# Substitutions in a helical minibinder against a DUF1971 domain-containing protein

The target chain ends in an arginine, and in the starting model that positive charge sits at the rim of a patch built largely from aromatic rings, prolines and short polar residues. The target is a DUF1971 domain-containing protein from Alphaproteobacteria, possibly one domain of a longer chain. The binder is a 92-residue helical minibinder. Structures and outcomes alike are a prediction model's reading of the interface, not laboratory results.

Target sequence: MRKKLPDNVEKYSESPLFNEQTIPAKLASNHDLKAGVWGKVCVVSGILEYIIPGDPDEVHVIREGEHIISEPEQVHFVRSVGPVEFKVEFYR

Starting binder sequence: SREEKIKEIKKEMIAMIIFFFEMNGIDIDEEKEEFEKVDFFNPEELKKLIEKLLEYVEKLKEEGKYEAATQLRKIIKRLEKLVKALEEEEEQ

Structure prediction before any mutation:
Amino acid sequence: MRKKLPDNVEKYSESPLFNEQTIPAKLASNHDLKAGVWGKVCVVSGILEYIIPGDPDEVHVIREGEHIISEPEQVHFVRSVGPVEFKVEFYR
Amino acid sequence: SREEKIKEIKKEMIAMIIFFFEMNGIDIDEEKEEFEKVDFFNPEELKKLIEKLLEYVEKLKEEGKYEAATQLRKIIKRLEKLVKALEEEEEQ
């Protein structure tokens, strides 16, 4: 289930626009955001999967115009499903 | 135009540097404003940015974060290519 950003955080940074060929390896493998930092993964076109590793993995499918909130310290990674364009916004 | 191309390169490169810092837990607050102020038309300002980033490469290596250091060095190489291109234009 997608969570909303806390009311008291503000955007302070954003990534370049990534596509299926330019996804950084760091995003495609297990990683997390440091304490106090929230991510907003915004899909501009195509489909992106946001995966919380587990037994089983928790898979969230994010489509064009949708987003998912990445919580501080939550281990996750992403992978494309075909052509995609997305960016990450950072809040704190 | 050349001016528009360089402005787009700056936007992409600064966003990538800030994203790199965020993903590797490097405190962005001290550097973000200075990085955004760098004049990408001025090779001497780009060289100062490169020197700052090289300091971070050495810090990452000292922490044993060799993959991160390699990624930052790749970003630096793109800036070095821009410096070379700007200096060659000045010679003409």
């Amino acid at each position: 289930m997608r969570k909303k950003l806390p009311d008291n955080v503000e955007k302070y940074s954003e990534s370049p626009l990534f596509n299926e060929q330019t996804i950084p390896a760091k995003l495609a493998s297990n990683h997390d955001l440091k304490a106090g930092v929230w991510g907003k993964v915004c899909v501009v076109s195509g489909i992106l999967e946001y995966i919380i590793p587990g037994d089983p993995d928790e898979v969230h499918v994010i489509r064009e115009g949708e987003h998912i909130i990445s919580e501080p310290e939550q281990v996750h990674f992403v992978r494309s499903v075909g052509p995609v364009e997305f960016k990450v916004e950072f809040y704190r | 135009s050349r001016e528009e191309k360089i402005k787009e390169i700056k936007k992409e490169m600064i966003a990538m540097i800030i994203f790199f810092f965020e993903m590797n837990g490097i405190d962005i607050d001290e550097e973000k404003e200075e990085f955004e102020k760098v004049d990408f038309f001025n090779p001497e300002e780009l060289k100062k940015l490169i020197e700052k980033l090289l300091e971070y490469v050495e810090k990452l290596k000292e922490e044993g974060k060799y993959e991160a250091a390699t990624q930052l060095r790749k970003i630096i190489k793109r800036l070095e290519k821009l410096v070379k291109a700007l200096e060659e234009e000045e010679e003409q």

In the starting model, the first helix of the binder covers most of the site. Binder A15 and M16 rest against target P16. Binder F19 sits among target S15, F18, P24, L27 and F90, and binder M23 lies against target K26, L27, H31 and F90. Binder E22 hydrogen-bonds to target Y12 and also contacts F90. In the loop that follows, binder I28 meets target Y12, and binder D29 forms a salt bridge with target R92, the terminal arginine.

Each mutant below is compared with the parent sequence, meaning the best design up to that point. A mutant that ranks higher becomes the new parent.

## K47->R

Binder K47 lies on the third helix and has no steady contact with the target. Applied to the parent sequence, K47->R is predicted to be binding-neutral, and the parent stays. R47 makes no steady contact either. The substitution keeps the positive charge at a position away from the interface, which probably explains the small effect.

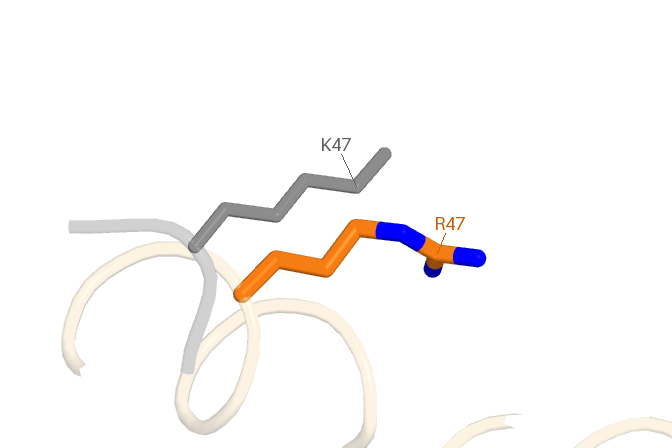
Close-up of K47->R, with the old side chain gray, the new one orange and target residues blue; no target residue is close enough to be drawn. The close-ups each come from a single predicted structure, whose polar contacts are dashed; the discussion ignores those that don't recur across predictions.

## A15->I with D29->M

Binder A15 rests on target P16, while loop residue D29 pairs with target R92. Predicted binding by this double mutant trails that of the parent sequence, which is retained. I15 reaches both target S15 and P16, but M29 has no steady contact. Losing a negative charge opposite an arginine is a plausible cost, though the pair cannot show which substitution matters more.

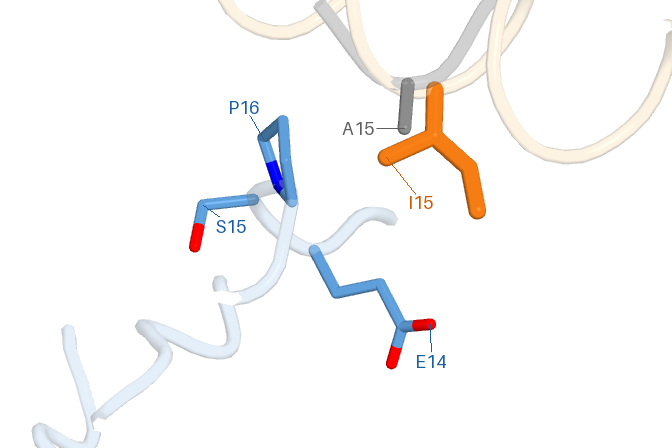
Close-up of A15->I beside target E14, S15 and P16.

## N24->F with Q71->E

Binder N24, on the first helix, only grazes target K26; Q71, on the fourth, has no steady target contact. N24->F with Q71->E in the binder: likely a better binder than the parent sequence, so both substitutions carry forward. F24 now lies firmly against K26, while E71 still touches nothing steadily. The larger aromatic surface beside the lysine is the likelier source of the gain, even though binder I28 loses its contact with target Y12.

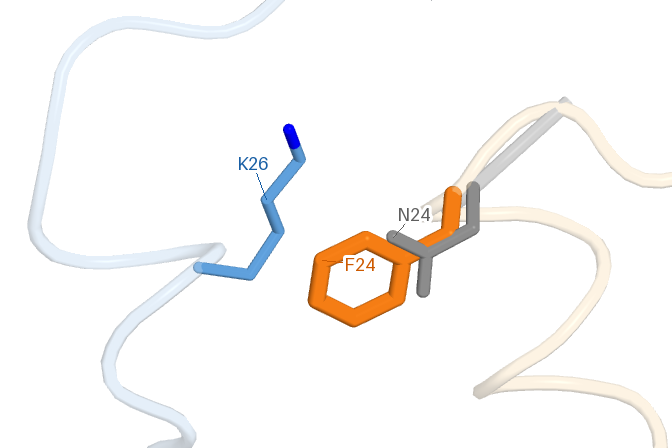
Close-up of N24->F beside target K26.

## I18->N with K84->A

Binder I18 lies on the first helix and makes slight contact with target S13. K84, on the fourth helix, has none that lasts. With the parent sequence as the baseline, the pair is predicted to raise affinity for the target, and both changes are kept. N18 touches S13 as lightly as before, and the D29 salt bridge with target R92 disappears from the model. A polar side chain may suit the serine better, but the contacts do not really explain the gain.

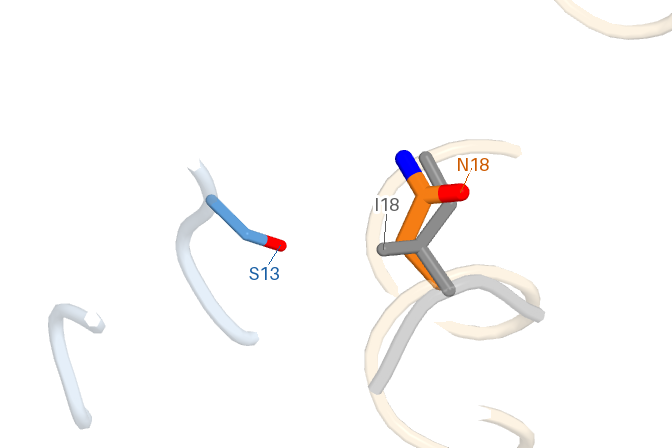
Close-up of I18->N beside target S13.

## E12->Q with A15->G

Both positions are on the first helix: binder E12 brushes target P16, and A15 rests against the same proline. Against the parent sequence, the two substitutions together are predicted to leave a poorer binder, and neither is kept. Q12 still brushes P16, but G15 makes only faint contact with target E14, S15 and P16. Glycine has no side chain to place against the proline, a likely reason for the loss.

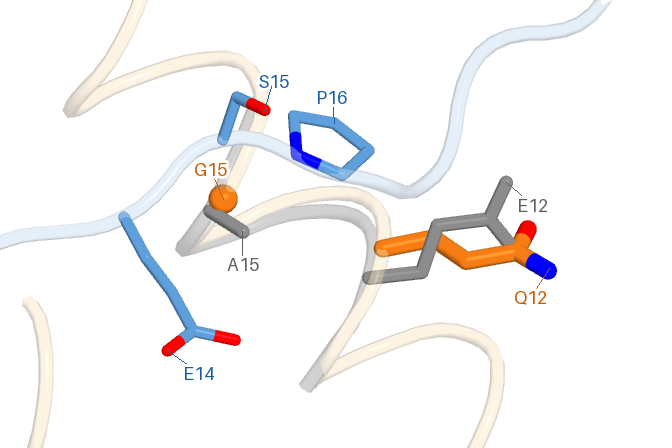
Close-up of A15->G and E12->Q beside target E14, S15 and P16.

## A15->G

Here the glycine stands alone, replacing the binder alanine that rests on target P16. Applied to the same parent sequence, A15->G is predicted to disfavor binding, so the alanine remains. G15 again has only faint contact with target E14, S15 and P16. With no second substitution present, the loss belongs to this position, and the missing methyl group is the simplest explanation.

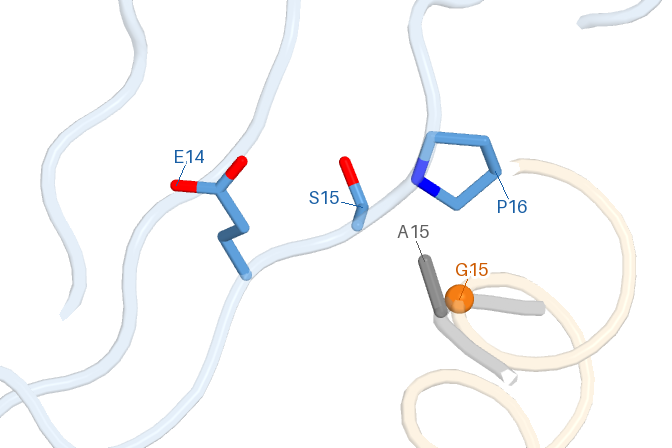
Close-up of A15->G beside target E14, S15 and P16.

## F35->R

Binder F35 lies on the second helix without steady target contact. Predicted binding by the F35->R mutant surpasses that of the parent sequence, and R35 is carried forward. The arginine does not reach the target either. Elsewhere, however, binder I28 again meets target Y12, and the salt bridge between binder D29 and target R92 returns. Those recovered contacts may account for the gain, although how a distant residue restores them is not evident.

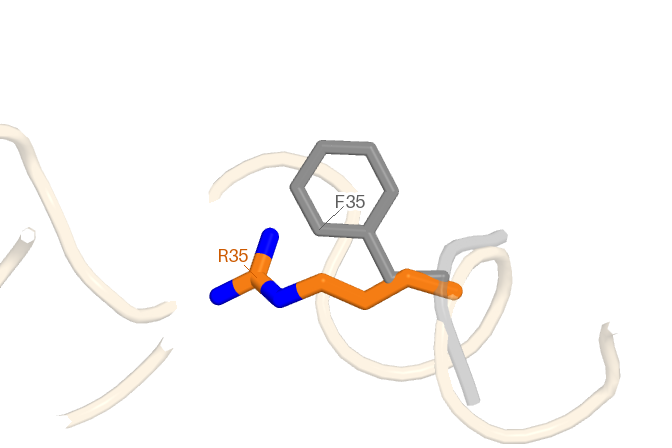
Close-up of F35->R, where no target residue is close enough to be drawn.

## A15->G with K32->L

Binder A15 rests on target P16, and K32, on the second helix, hydrogen-bonds to the backbone of target Y12. A15->G with K32->L in the binder: likely a far poorer binder than the parent sequence, which stands. G15 keeps only faint contacts, and L32 has none that is steady. The I28 contact with Y12 and the D29 salt bridge with R92 are also lost. Leucine cannot replace lysine's polar hydrogen bond, which may deepen the cost of the glycine.

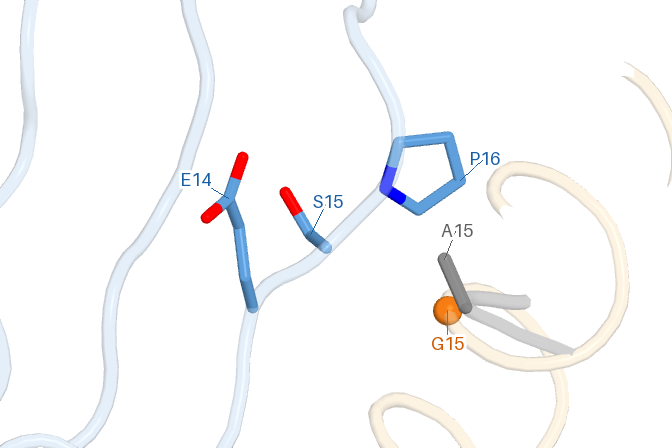
Close-up of A15->G beside target E14, S15 and P16.

## A15->G with L49->E

The same binder alanine is replaced, this time together with L49, a third-helix residue that has no steady target contact. With the parent sequence as the baseline, the pair is predicted to lower affinity for the target sharply, and it is dropped. G15 barely meets target E14, S15 and P16, E49 touches nothing steadily, and binder I28 leaves target Y12. A charge in place of a greasy leucine may disturb the binder itself, but the contacts cannot confirm this.

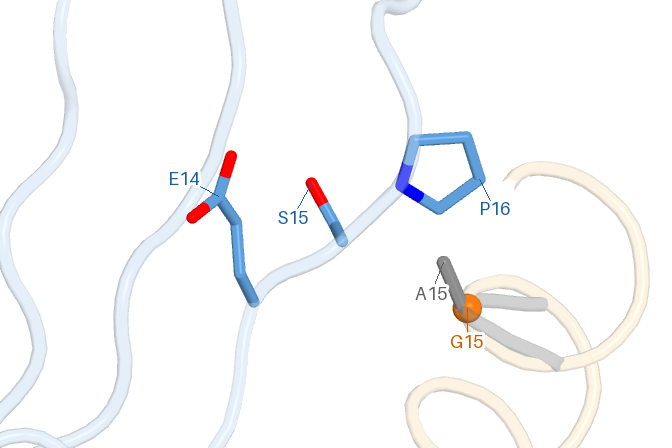
Close-up of A15->G beside target E14, S15 and P16.

## I26->L with L46->I

Neither binder I26, in the loop after the first helix, nor L46, on the third helix, has steady target contact. Against the parent sequence, the pair is predicted to leave a better binder, and both substitutions are adopted. L26 now just grazes target K34, while I46 remains without contact. Both changes exchange similar hydrophobic side chains, and so slight a new contact hardly explains the gain.

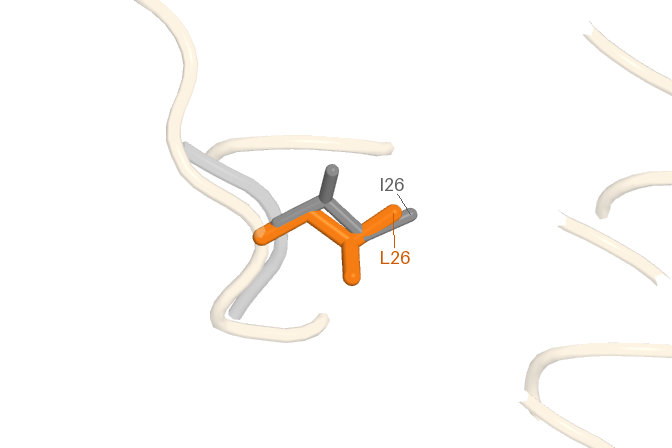
Close-up of I26->L, where no target residue is close enough to be drawn.

## E12->Q with I14->V

On the first helix, binder E12 brushes target P16 and I14 has no steady target contact. Applied to the parent sequence, the pair is predicted to disfavor binding, and the parent is unchanged. Q12 lightly touches target P16 and L17; V14 touches nothing steadily. The contacts therefore do not account for the loss, though the smaller valine may fill space within the binder less well.

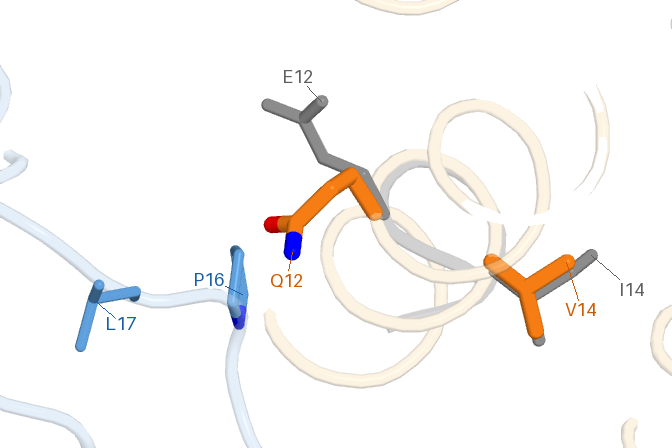
Close-up of E12->Q and I14->V beside target P16 and L17.

## T70->A

Binder T70 is on the fourth helix, without steady contact with the target. Predicted binding by the T70->A mutant resembles that of the parent sequence, which is kept. A70 has no steady contact either. Removing a small polar group away from the interface seems to matter little.

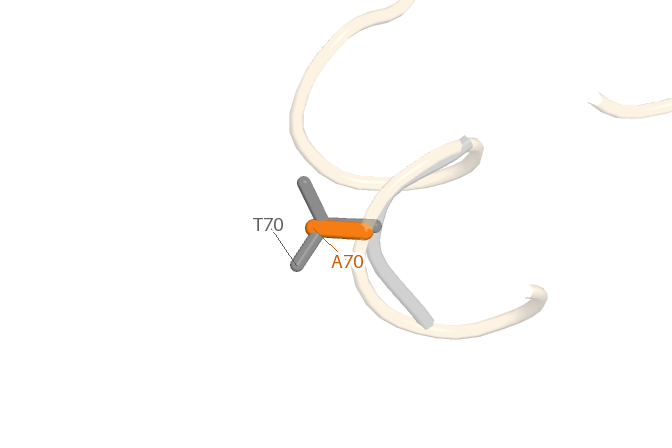
Close-up of T70->A, where no target residue is close enough to be drawn.

## R73->E

Binder R73, also on the fourth helix, makes no steady target contact. R73->E in the binder: likely on par with the parent sequence, so the arginine stays. E73 is equally remote from the target. Even a reversal of charge appears tolerable here, probably because no target residue is near enough to feel it strongly.

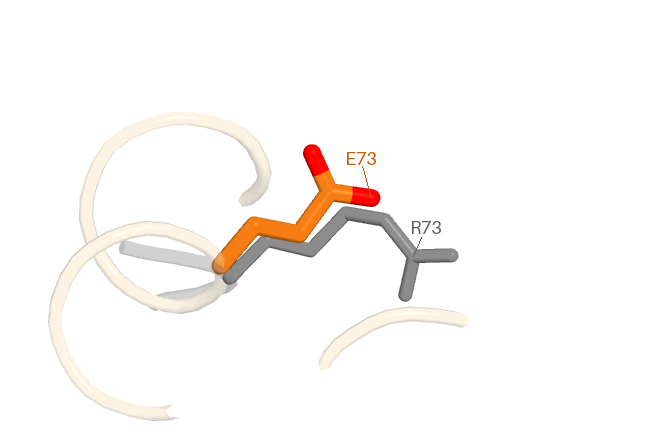
Close-up of R73->E, where no target residue is close enough to be drawn.

## N18->Q with F19->W

Binder N18 grazes target S13, and its neighbor F19 sits among target S15, F18, P24, L27 and F90. With the parent sequence as the baseline, the pair is predicted to lower affinity for the target severely, and it is rejected. The binder shifts in the model. Q18 gains firmer contact with S13, and W19 meets target E14, S15, P16, F18 and F90 but leaves P24 and L27. Binder A15 loses P16, M23 loses F90 and I28 loses Y12. The bulkier tryptophan may fit this pocket poorly, though glutamine's share is unresolved.

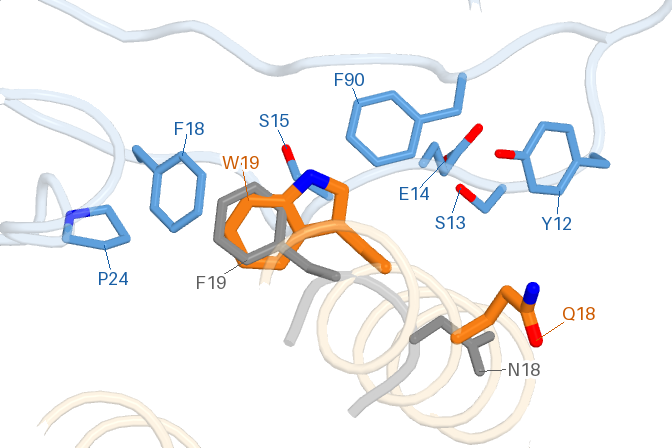
Close-up of F19->W and N18->Q beside target Y12, S13, E14, S15, F18, P24 and F90.

## E12->Q with R73->E

Binder E12 brushes target P16; R73 has no steady target contact. Against the parent sequence, this pair is predicted to leave binding essentially unchanged, and the parent stays. Q12 brushes P16 just as E12 does, and E73 remains remote. Trading a charged side chain for a polar one of similar size probably matters little at such a light contact.

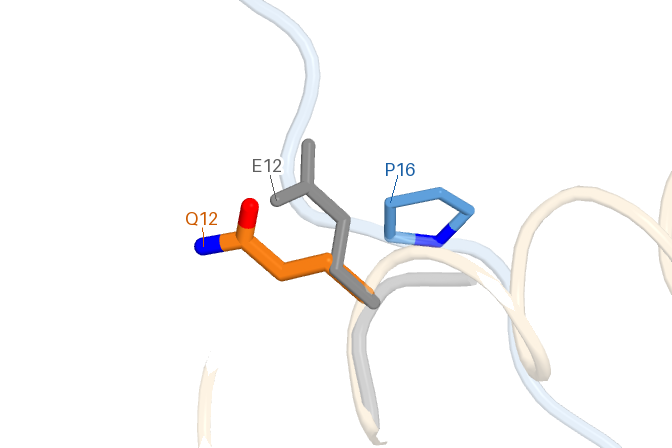
Close-up of E12->Q beside target P16.

## A15->G with E31->F

Binder A15 rests on target P16, and loop residue E31 has no steady target contact. Applied to the parent sequence, the pair is predicted to disfavor binding strongly, and it is not kept. G15 falls back to faint contacts, and F31 finds no steady ones, although the backbone of binder L26 gains a hydrogen bond to target K34. The lost alanine surface probably contributes; the part played by F31 is unclear.

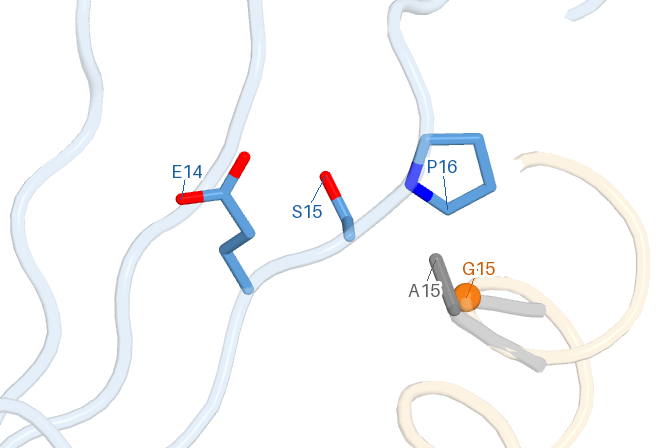
Close-up of A15->G beside target E14, S15 and P16.

## E31->F with L54->K

Neither binder E31, in the loop, nor L54, on the third helix, has steady target contact. Predicted binding by this double mutant trails far behind that of the parent sequence, which remains in place. F31 and K54 also lack steady contacts, and the L26 backbone hydrogen bond to target K34 appears again. The interface does not explain the loss; exposing an aromatic ring or placing a charge among hydrophobic residues could each be responsible.

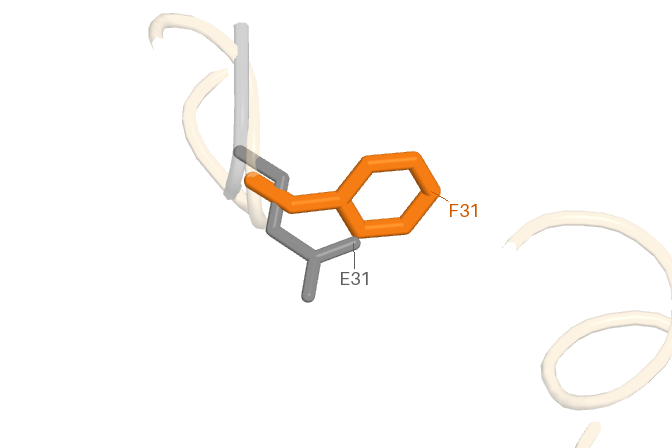
Close-up of E31->F, where no target residue is close enough to be drawn.

## K32->L with E87->Q

In the current parent, binder K32 only grazes target Y12, and E87, on the fourth helix, has no steady target contact. K32->L with E87->Q in the binder: likely a far poorer binder than the parent sequence, so neither is kept. L32 and Q87 have no steady contacts, and both I28 with Y12 and D29 with R92 are lost. Replacing the charged lysine with leucine is the likelier cause, but the pair does not isolate it.

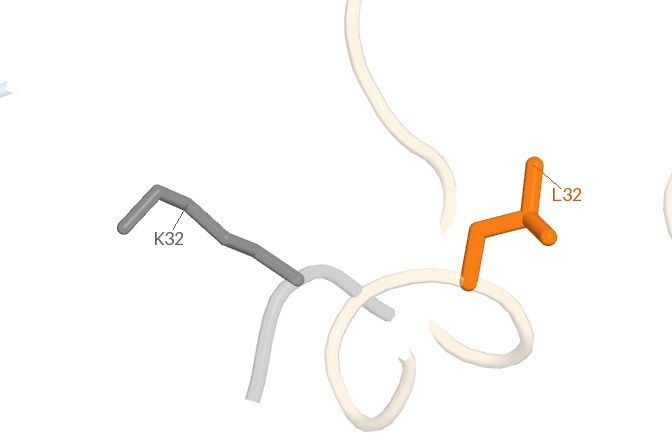
Close-up of K32->L, with the old binder laid onto the new pose; no target residue is close enough to be drawn.

## K10->R with E55->K

Binder K10, on the first helix, and E55, on the third, both lack steady target contact. With the parent sequence as the baseline, the pair is predicted to keep affinity for the target level, and the parent is retained. R10 and K55 make no steady contacts. Their distance from the target plausibly makes these charged positions forgiving.

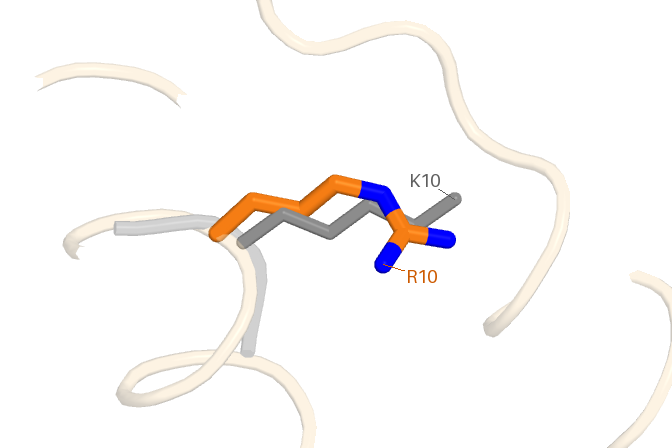
Close-up of K10->R, where no target residue is close enough to be drawn.

## The final design

The best design combines N24->F, Q71->E, I18->N, K84->A, F35->R, I26->L and L46->I. It is predicted to bind far better than the starting design, and its modelled interface is confident.

Final binder sequence: SREEKIKEIKKEMIAMINFFFEMFGLDIDEEKEEREKVDFFNPEEIKKLIEKLLEYVEKLKEEGKYEAATELRKIIKRLEKLVAALEEEEEQ

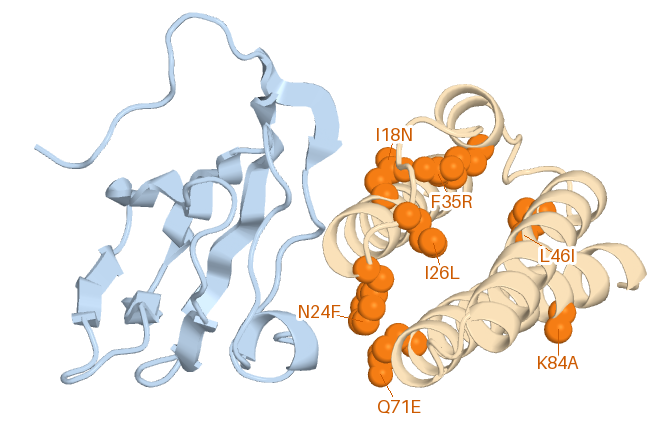
The whole final complex, with the target pale blue, the binder pale orange and the side chains that differ from the start shown as orange spheres.

## What this target wants from a binder

The predictions favor a first helix that sets hydrophobic side chains against the target's prolines and aromatic rings. Position 15 favors alanine, small but not absent: glycine alone is predicted to weaken binding, while isoleucine was seen only alongside the loss of D29. At position 19, phenylalanine suits the pocket around target F18, P24 and F90; tryptophan fares much worse, with N18->Q as a possible accomplice. An aromatic residue at position 24 appears to suit target K26, though it arrived with Q71->E.

Binder M16, E22 and M23 hold central contacts in the final model but were never varied, so their importance is inferred from position alone. The hydrophobic I28 beside target Y12 and the acidic D29 opposite R92 look useful, yet predicted gains also occurred when one or the other contact was missing. A lysine at position 32 seems worth keeping, since both mutants with leucine there fall far behind, each with a second change.

Away from the interface, the predictions tolerate K47->R, T70->A and R73->E. They advise caution with E31->F, L49->E and L54->K, which appear only in pairs predicted to bind much worse. A position without target contact is not automatically free to change.